The starting design was a 92-residue helical minibinder against a PEGA domain-containing protein from Nocardia.

Target sequence: MSQITISRRPGGYTDRLRKYHVFVDGAEVGQVGAGHSVTTEVDAGRHEVQLTIDWATSPTVTLDLDPAQTGQLYCEPAANPLTALYYSLFARQRYITLRIT

Starting binder sequence: SILARLYDLYRRIRDMLKRRLARARREAGGSPEDEAAIAKLEAMIEFAKEGMVVLRELIRAKRQGNDALIRSYPSEEQMEEMERSLMALLNN

Structure prediction before any mutation:
């Protein structure tokens, strides 16, 4: 039994009152707000993680977990109030930053 | 200045999106696809309005010599890239 934890940057203006929907292997496992974390249990092995808000998303990140390992991911908006229009039009799948920590 | 050009560009895009929204509402048949398209246009209009607010504040701050917003401020080079992409949208 392994775990995945997604942590979101505290503070910041962009999406500060919104939660990001967290998907693991295509299934929603929770929602993460600014300054909070979501942890879900998964089998050992390969998993794909992506976050969404409305029609915008993060990149899909792949983890390969050992038994009893916790994969740590960090997210924040890549867009800010000035650039949100640009990201929503031209870089929708990079609107949320998601990385392995 | 790039800030003034972006402000005008955002205003023009907002107005274009409002026209597209009005057409989408007139042509909607009530399908989930139609509703999603309308919601997307509404959200993009809000993004444009928020960007204009920030740009106005940046223009004011620059005129006053206040660089307090620098850490949230894209570089001049990034703003010029944004301008080119957004202009292409208007010229379709």
């Amino acid at each position: 039994m392994s775990q995945i934890t997604i942590s979101r940057r505290p503070g910041g203006y962009t999406d500060r009152l919104r939660k990001y929907h967290v998907f693991v292997d295509g299934a929603e496992v929770g929602q993460v707000g600014a300054g909070h974390s979501v942890t879900t249990e998964v089998d050992a092995g390969r998993h794909e993680v992506q976050l969404t808000i409305d029609w915008a998303t993060s990149p899909t990140v792949t983890l390969d977990l050992d038994p009893a390992q916790t994969g740590q991911l960090y997210c924040e908006p890549a867009a800010n109030p000035l650039t949100a229009l640009y990201y929503s039009l031209f870089a929708r799948q990079r609107y949320i930053t998601l990385r392995i920590t | 200045s790039i800030l003034a050009r972006l402000y005008d560009l955002y205003r023009r895009i907002r107005d274009m999106l409002k026209r597209r929204l009005a057409r989408a509402r007139r042509e909607a048949g009530g399908s989930p696809e139609d509703e999603a398209a309308i919601a997307k246009l509404e959200a993009m209009i809000e993004f444009a309005k928020e960007g204009m607010v920030v740009l106005r504040e940046l223009i004011r701050a620059k005129r006053q010599g206040n660089d307090a917003l620098i850490r949230s401020y894209p570089s001049e080079e990034q703003m010029e890239e944004m301008e080119r992409s957004l202009m292409a949208l208007l010229n379709n």

All structures and effects on binding described here were computed by a prediction model, and none was measured at the bench.

The binder sat against a short, largely hydrophobic target helix, T83 to F90, and nearby loops. From binder helix 2, K40, A43, M44 and F47 gathered around target W55, while L55 met target L82. Binder Y10, on helix 1, hydrogen-bonded to the backbone of that leucine, and the binder's loop residue P74 lay against target L82 and T83. Binder helix 4 covered target Y86, L89 and F90.

## Step 1: L89V

Shortening binder L89 to valine, on helix 4, left predicted binding essentially unchanged. The leucine had rested on the target's own L89, whereas the valine leaned on neighbouring F90. One hydrophobic contact apparently stood in for another, and the starting design remained the incumbent, the best design so far.

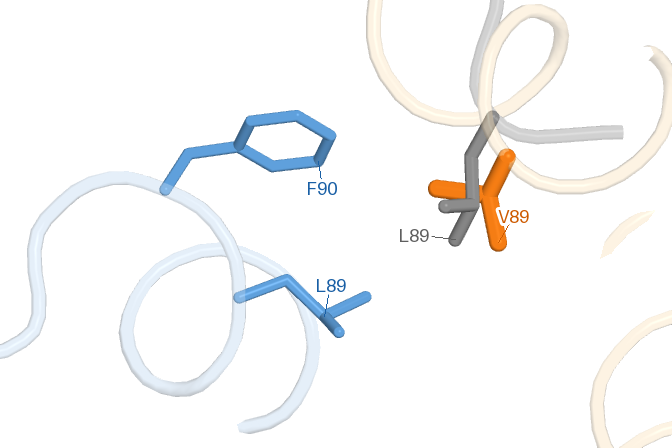
Binder L89V beside target L89 and F90, with the old side chain in gray, the new one in orange and target residues in blue. Dashes in these pictures mark polar contacts in a single prediction; the discussion ignores those that don't recur across predictions.

## Step 2: M44L

M44L, on binder helix 2, was predicted to stabilize the complex. Leucine touched target W55 and L89 just as methionine had, while the contact between binder L89 and target L89 was lost. These contacts did not explain the gain, though a less flexible side chain may have been cheaper to hold in place. The variant became the incumbent.

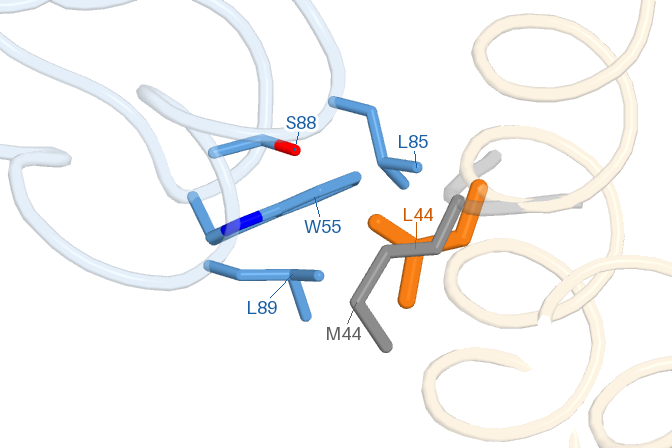
Binder M44L with target W55, L85, S88 and L89.

## Step 3: K40F

Predicted binding held steady with K40F on helix 2. Phenylalanine kept the lysine's contact with target W55 and also reached target R92. Elsewhere, binder L44 exchanged target W55 for L85, and helix 4 regained target L89 but gave up contacts with T83 and Y86. The gains and losses seemed to cancel, and the substitution was not kept.

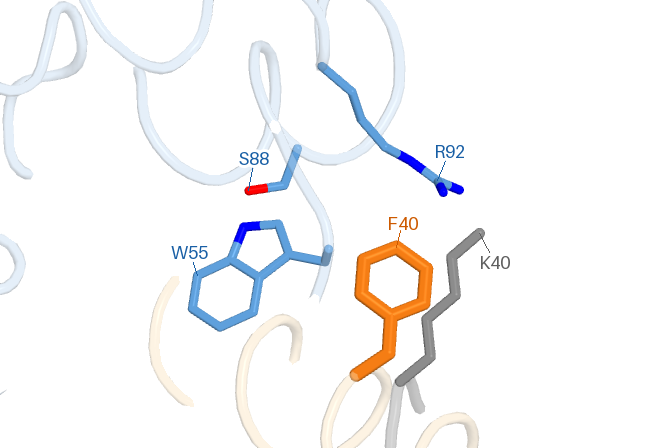
Binder K40F near target W55, S88 and R92.

## Step 4: G51W

G51W was predicted to destabilize the complex severely. The glycine, on binder helix 2, had only grazed target P81 and L82, and with tryptophan the binder could not be placed reliably. A likely reading was that the helix passed too close to this target loop to admit a large ring. Glycine stayed.

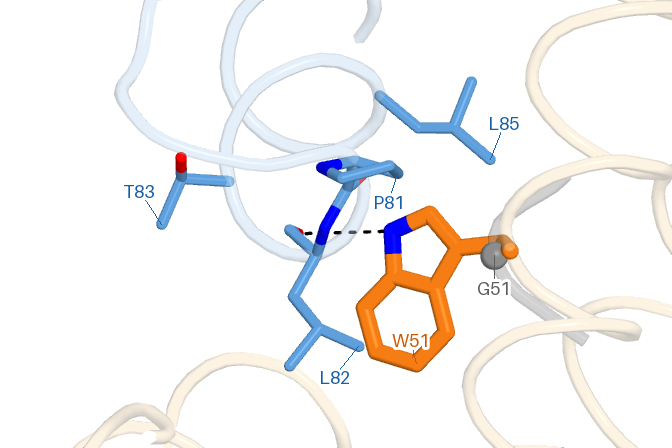
Binder G51W with target P81, L82, T83 and L85.

## Step 5: L55F

The L55F variant was predicted to bind about as tightly as the incumbent. Either side chain at this helix 2 position rested on target L82. Binder I13, V54 and E81 picked up contacts with target L85, L82 and Y86 respectively, while binder F47 left target W55. The wider contact brought no evident advantage, so leucine was retained.

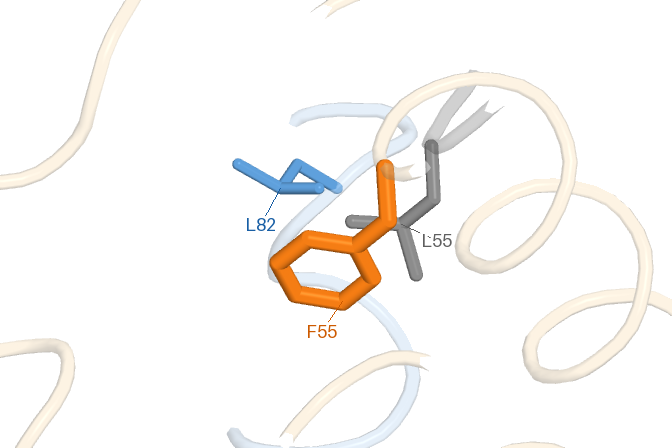
Binder L55F next to target L82.

## Step 6: K40M

K40M made no appreciable difference to predicted binding. Lysine had lain against target W55, but methionine merely brushed target R92, and binder L44 also lost touch with the tryptophan. Together with K40F, this suggested that the positive charge at binder position 40 contributed little. The incumbent stood.

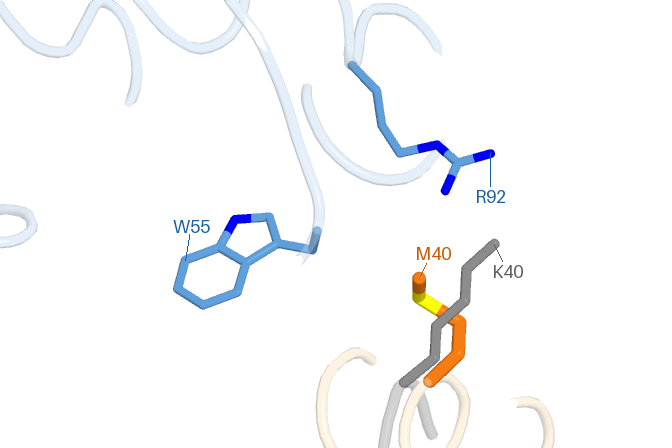
Binder K40M alongside target W55 and R92.

## Step 7: Y10M

With Y10M on helix 1, the design was predicted to bind more weakly. Tyrosine had hydrogen-bonded to the backbone of target L82 and pressed against target L82 and L85. Methionine, which has no hydroxyl to donate that bond, made only glancing contact with L82, and binder L86 also came away from target F90. Losing both the polar anchor and the ring's packing probably accounted for the decline, and tyrosine was kept.

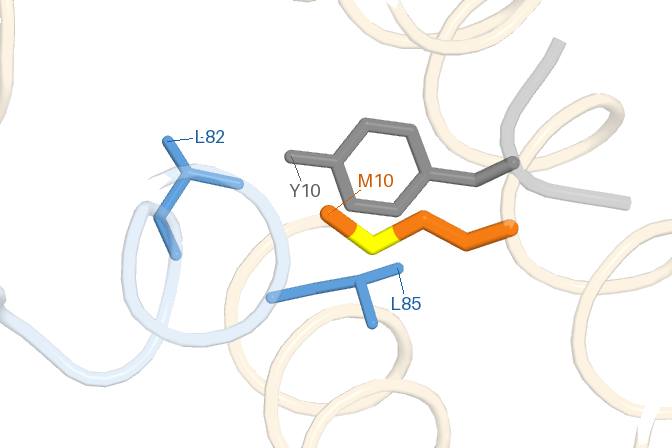
Binder Y10M with target L82 and L85.

## Step 8: S85P

S85P, on helix 4, was predicted neither to boost nor to diminish binding. Proline met target Y86 and F90 as serine had. Although proline often disrupts a helix, this compact residue appeared to be tolerated near the end of the binder chain. It was not carried forward.

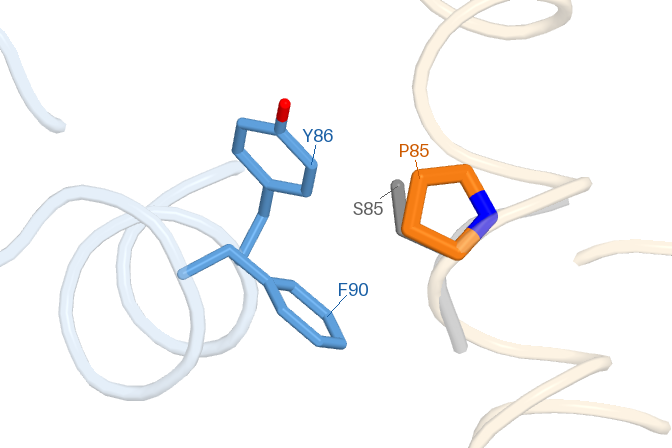
Binder S85P beside target Y86 and F90.

## Step 9: L89Y

The predicted stability of the complex stayed level with binder L89Y. In the incumbent, this leucine only skimmed target L89 and F90, and the larger tyrosine settled against both. Since valine had also been neutral, the position looked peripheral and fairly indifferent to side-chain size. Leucine remained.

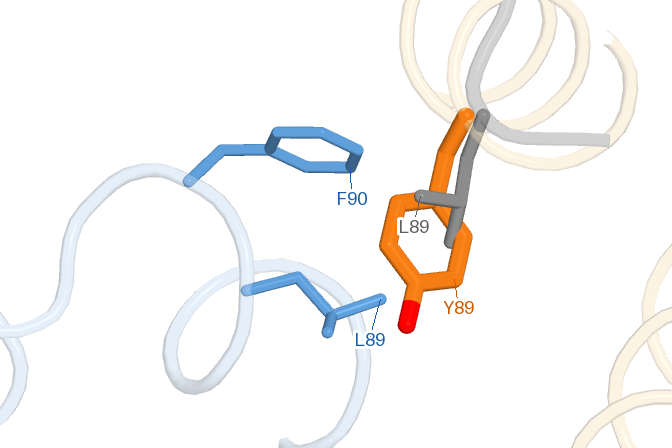
Binder L89Y with the target's L89 and F90.

## Step 10: F47R

F47R, on helix 2, left modelled binding much as it was. Arginine preserved the contacts with target A84, L85 and S88 and traded W55 for Y95. It also formed a hydrogen bond to target S88 and a salt bridge with target D54, but approached the like charge of target R18. Its long aliphatic stem may have replaced much of the ring's packing, with repulsion offsetting the polar gains. The incumbent kept phenylalanine.

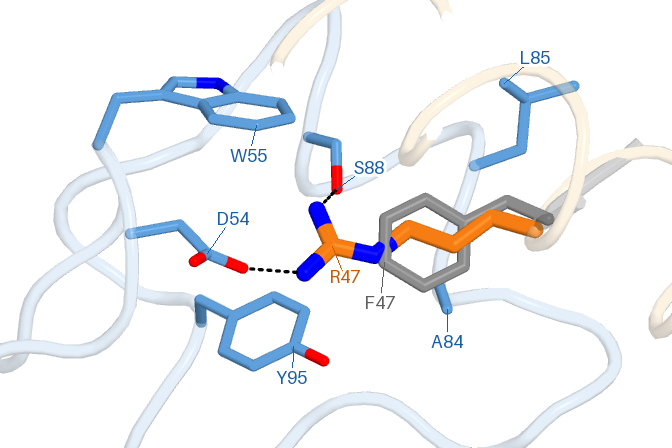
Binder F47R among target D54, W55, A84, L85, S88 and Y95.

## Step 11: S85F

S85F was predicted to diminish binding. Serine had fitted against target Y86 and F90, but the phenylalanine variant gave no trustworthy arrangement from which to read new contacts. Given that proline had been tolerated, the space beside these two target rings probably suited only a compact residue. The substitution was dropped.

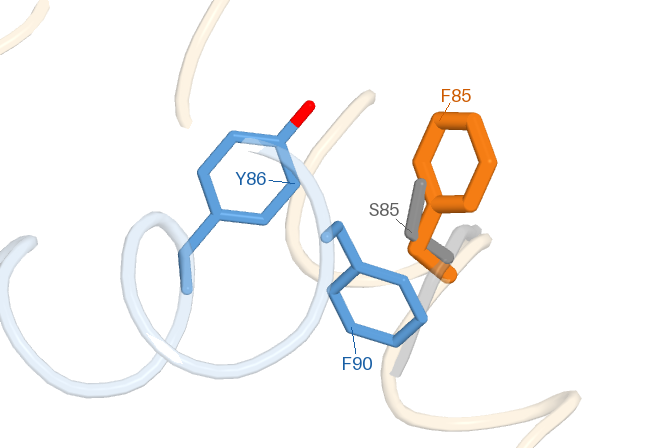
Binder S85F near target Y86 and F90.

## Step 12: L86H

No clear shift in predicted binding followed L86H on helix 4. Histidine maintained the leucine's contacts with target L85 and F90 and added target Y86. Binder E81 gained a hydrogen bond to that tyrosine, and binder L89 reached target F90. The cost of partly burying a more polar ring may have balanced these additions, and the incumbent was unchanged.

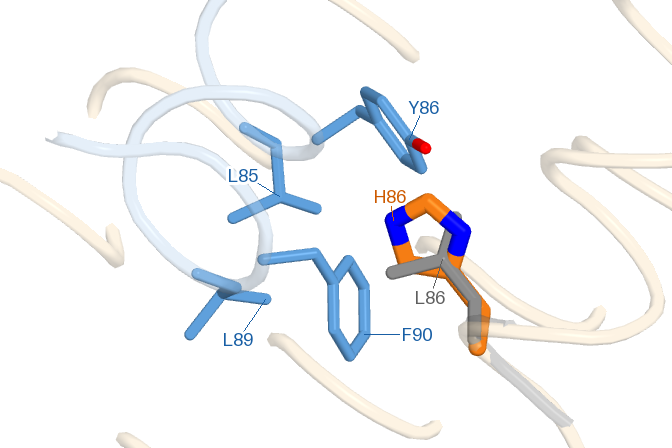
Binder L86H with target L85, Y86, L89 and F90.

## Step 13: A43R

A43R, on helix 2, was predicted to boost binding greatly. Alanine had touched only target W55. Arginine held that contact and extended to form salt bridges with target D15 and D54, while binder I13 gained a contact with target L85. Pairing with acidic groups beyond alanine's reach plausibly outweighed the repulsion from nearby target R18. The design carrying M44L/A43R became the incumbent.

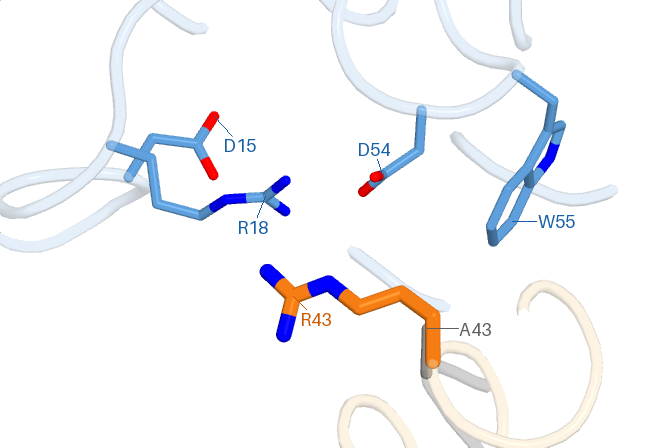
Binder A43R among target D15, R18, D54 and W55.

## Step 14: M82H

The M82H variant was predicted to bind more weakly than the new incumbent. On helix 4, histidine touched target T83 and Y86 just as methionine had, so the contacts offered no explanation. A rigid, polar ring may simply have suited this surface less well than a flexible, nonpolar chain. Methionine was retained.

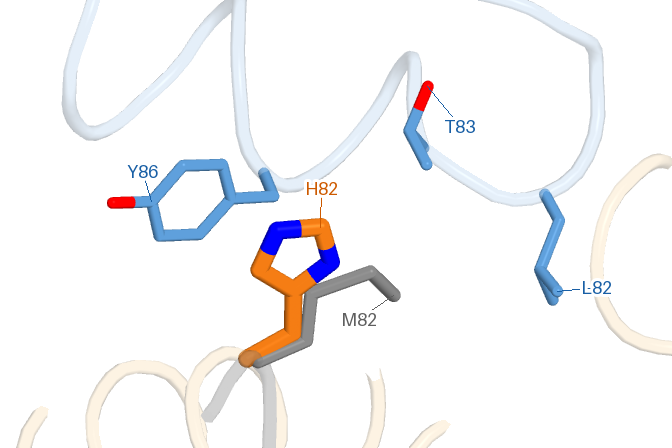
Binder M82H beside target L82, T83 and Y86.

## Step 15: P74A

In the binder loop after helix 3, P74A was predicted to stabilize the complex. Proline had sat against target L82 and T83, which alanine scarcely reached. However, binder Y73 replaced its packing against target N80 with a backbone hydrogen bond, binder E81 hydrogen-bonded to target Y86, and binder A48 met target L85. Binder F47 lost target W55, and binder L86 lost target L85.

The benefit therefore seemed indirect, perhaps because removing proline's constraint let the loop and adjoining helices resettle. P74A joined the incumbent.

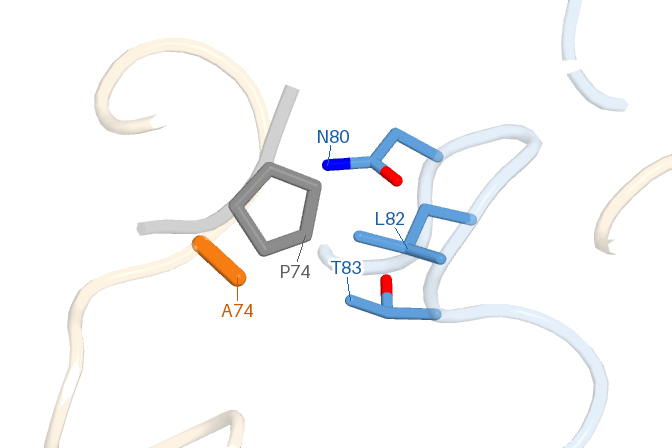
Binder P74A with target N80, L82 and T83.

## Step 16: F47D

F47D was predicted to diminish binding sharply. Phenylalanine had covered target A84, L85, S88 and Y95, whereas aspartate touched A84 and L85 and hydrogen-bonded to S88. Binder R43 gained a hydrogen bond to target Y95 and recovered a salt bridge with target D54 that had lapsed in the incumbent, but these did not compensate.

Arginine had been tolerated here in an earlier incumbent, so charge alone was an unlikely cause. More probably, the short aspartate offered little packing and held its negative charge against a largely nonpolar patch. Phenylalanine stayed.

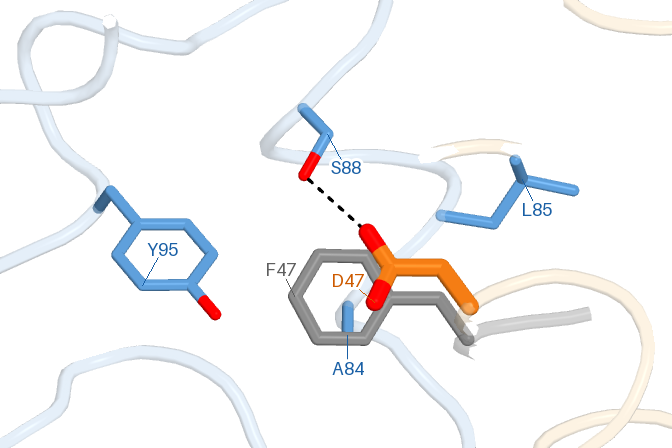
Binder F47D near target A84, L85, S88 and Y95.

## The final design and what the target favored

The best design in the series carried M44L/A43R/P74A and was predicted to bind far more tightly than the start, with a confidently modelled interface.

Final binder sequence: SILARLYDLYRRIRDMLKRRLARARREAGGSPEDEAAIAKLERLIEFAKEGMVVLRELIRAKRQGNDALIRSYASEEQMEEMERSLMALLNN

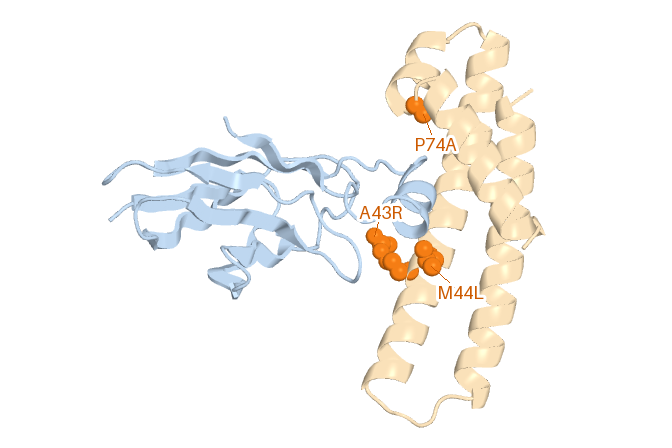
The whole final complex, with the target in pale blue, the binder in pale orange and the side chains of M44L/A43R/P74A as orange spheres.

The predictions favored a binder that covered the target's hydrophobic helix and adjoining L82, with polar anchors around that patch. Helix 2 carried much of the interface. Arginine at binder position 43 gave the largest gain, and in the final design it lay on target W55 and paired with target D15. Leucine was preferred to methionine at binder position 44, against target W55 and L89. Position 47 appeared to need a side chain large enough to span target A84, L85 and S88, as phenylalanine and arginine both did.

Elsewhere on the binder, the predictions preferred tyrosine to methionine at position 10, where it bonded to the backbone of target L82, methionine to histidine at 82, and alanine to proline at loop position 74. Binder positions 40, 55, 86 and 89 accepted the substitutions tried without improving, even when contacts were added.

The changes most clearly disfavored were tryptophan in place of binder G51 and aspartate at 47, followed by phenylalanine at 85 and the replacements of Y10 and M82. Overall, the predictions favored keeping positions 51 and 85 compact, preserving nonpolar packing over the target helix, and reaching the acidic residues near target W55 with a long, positively charged side chain at position 43.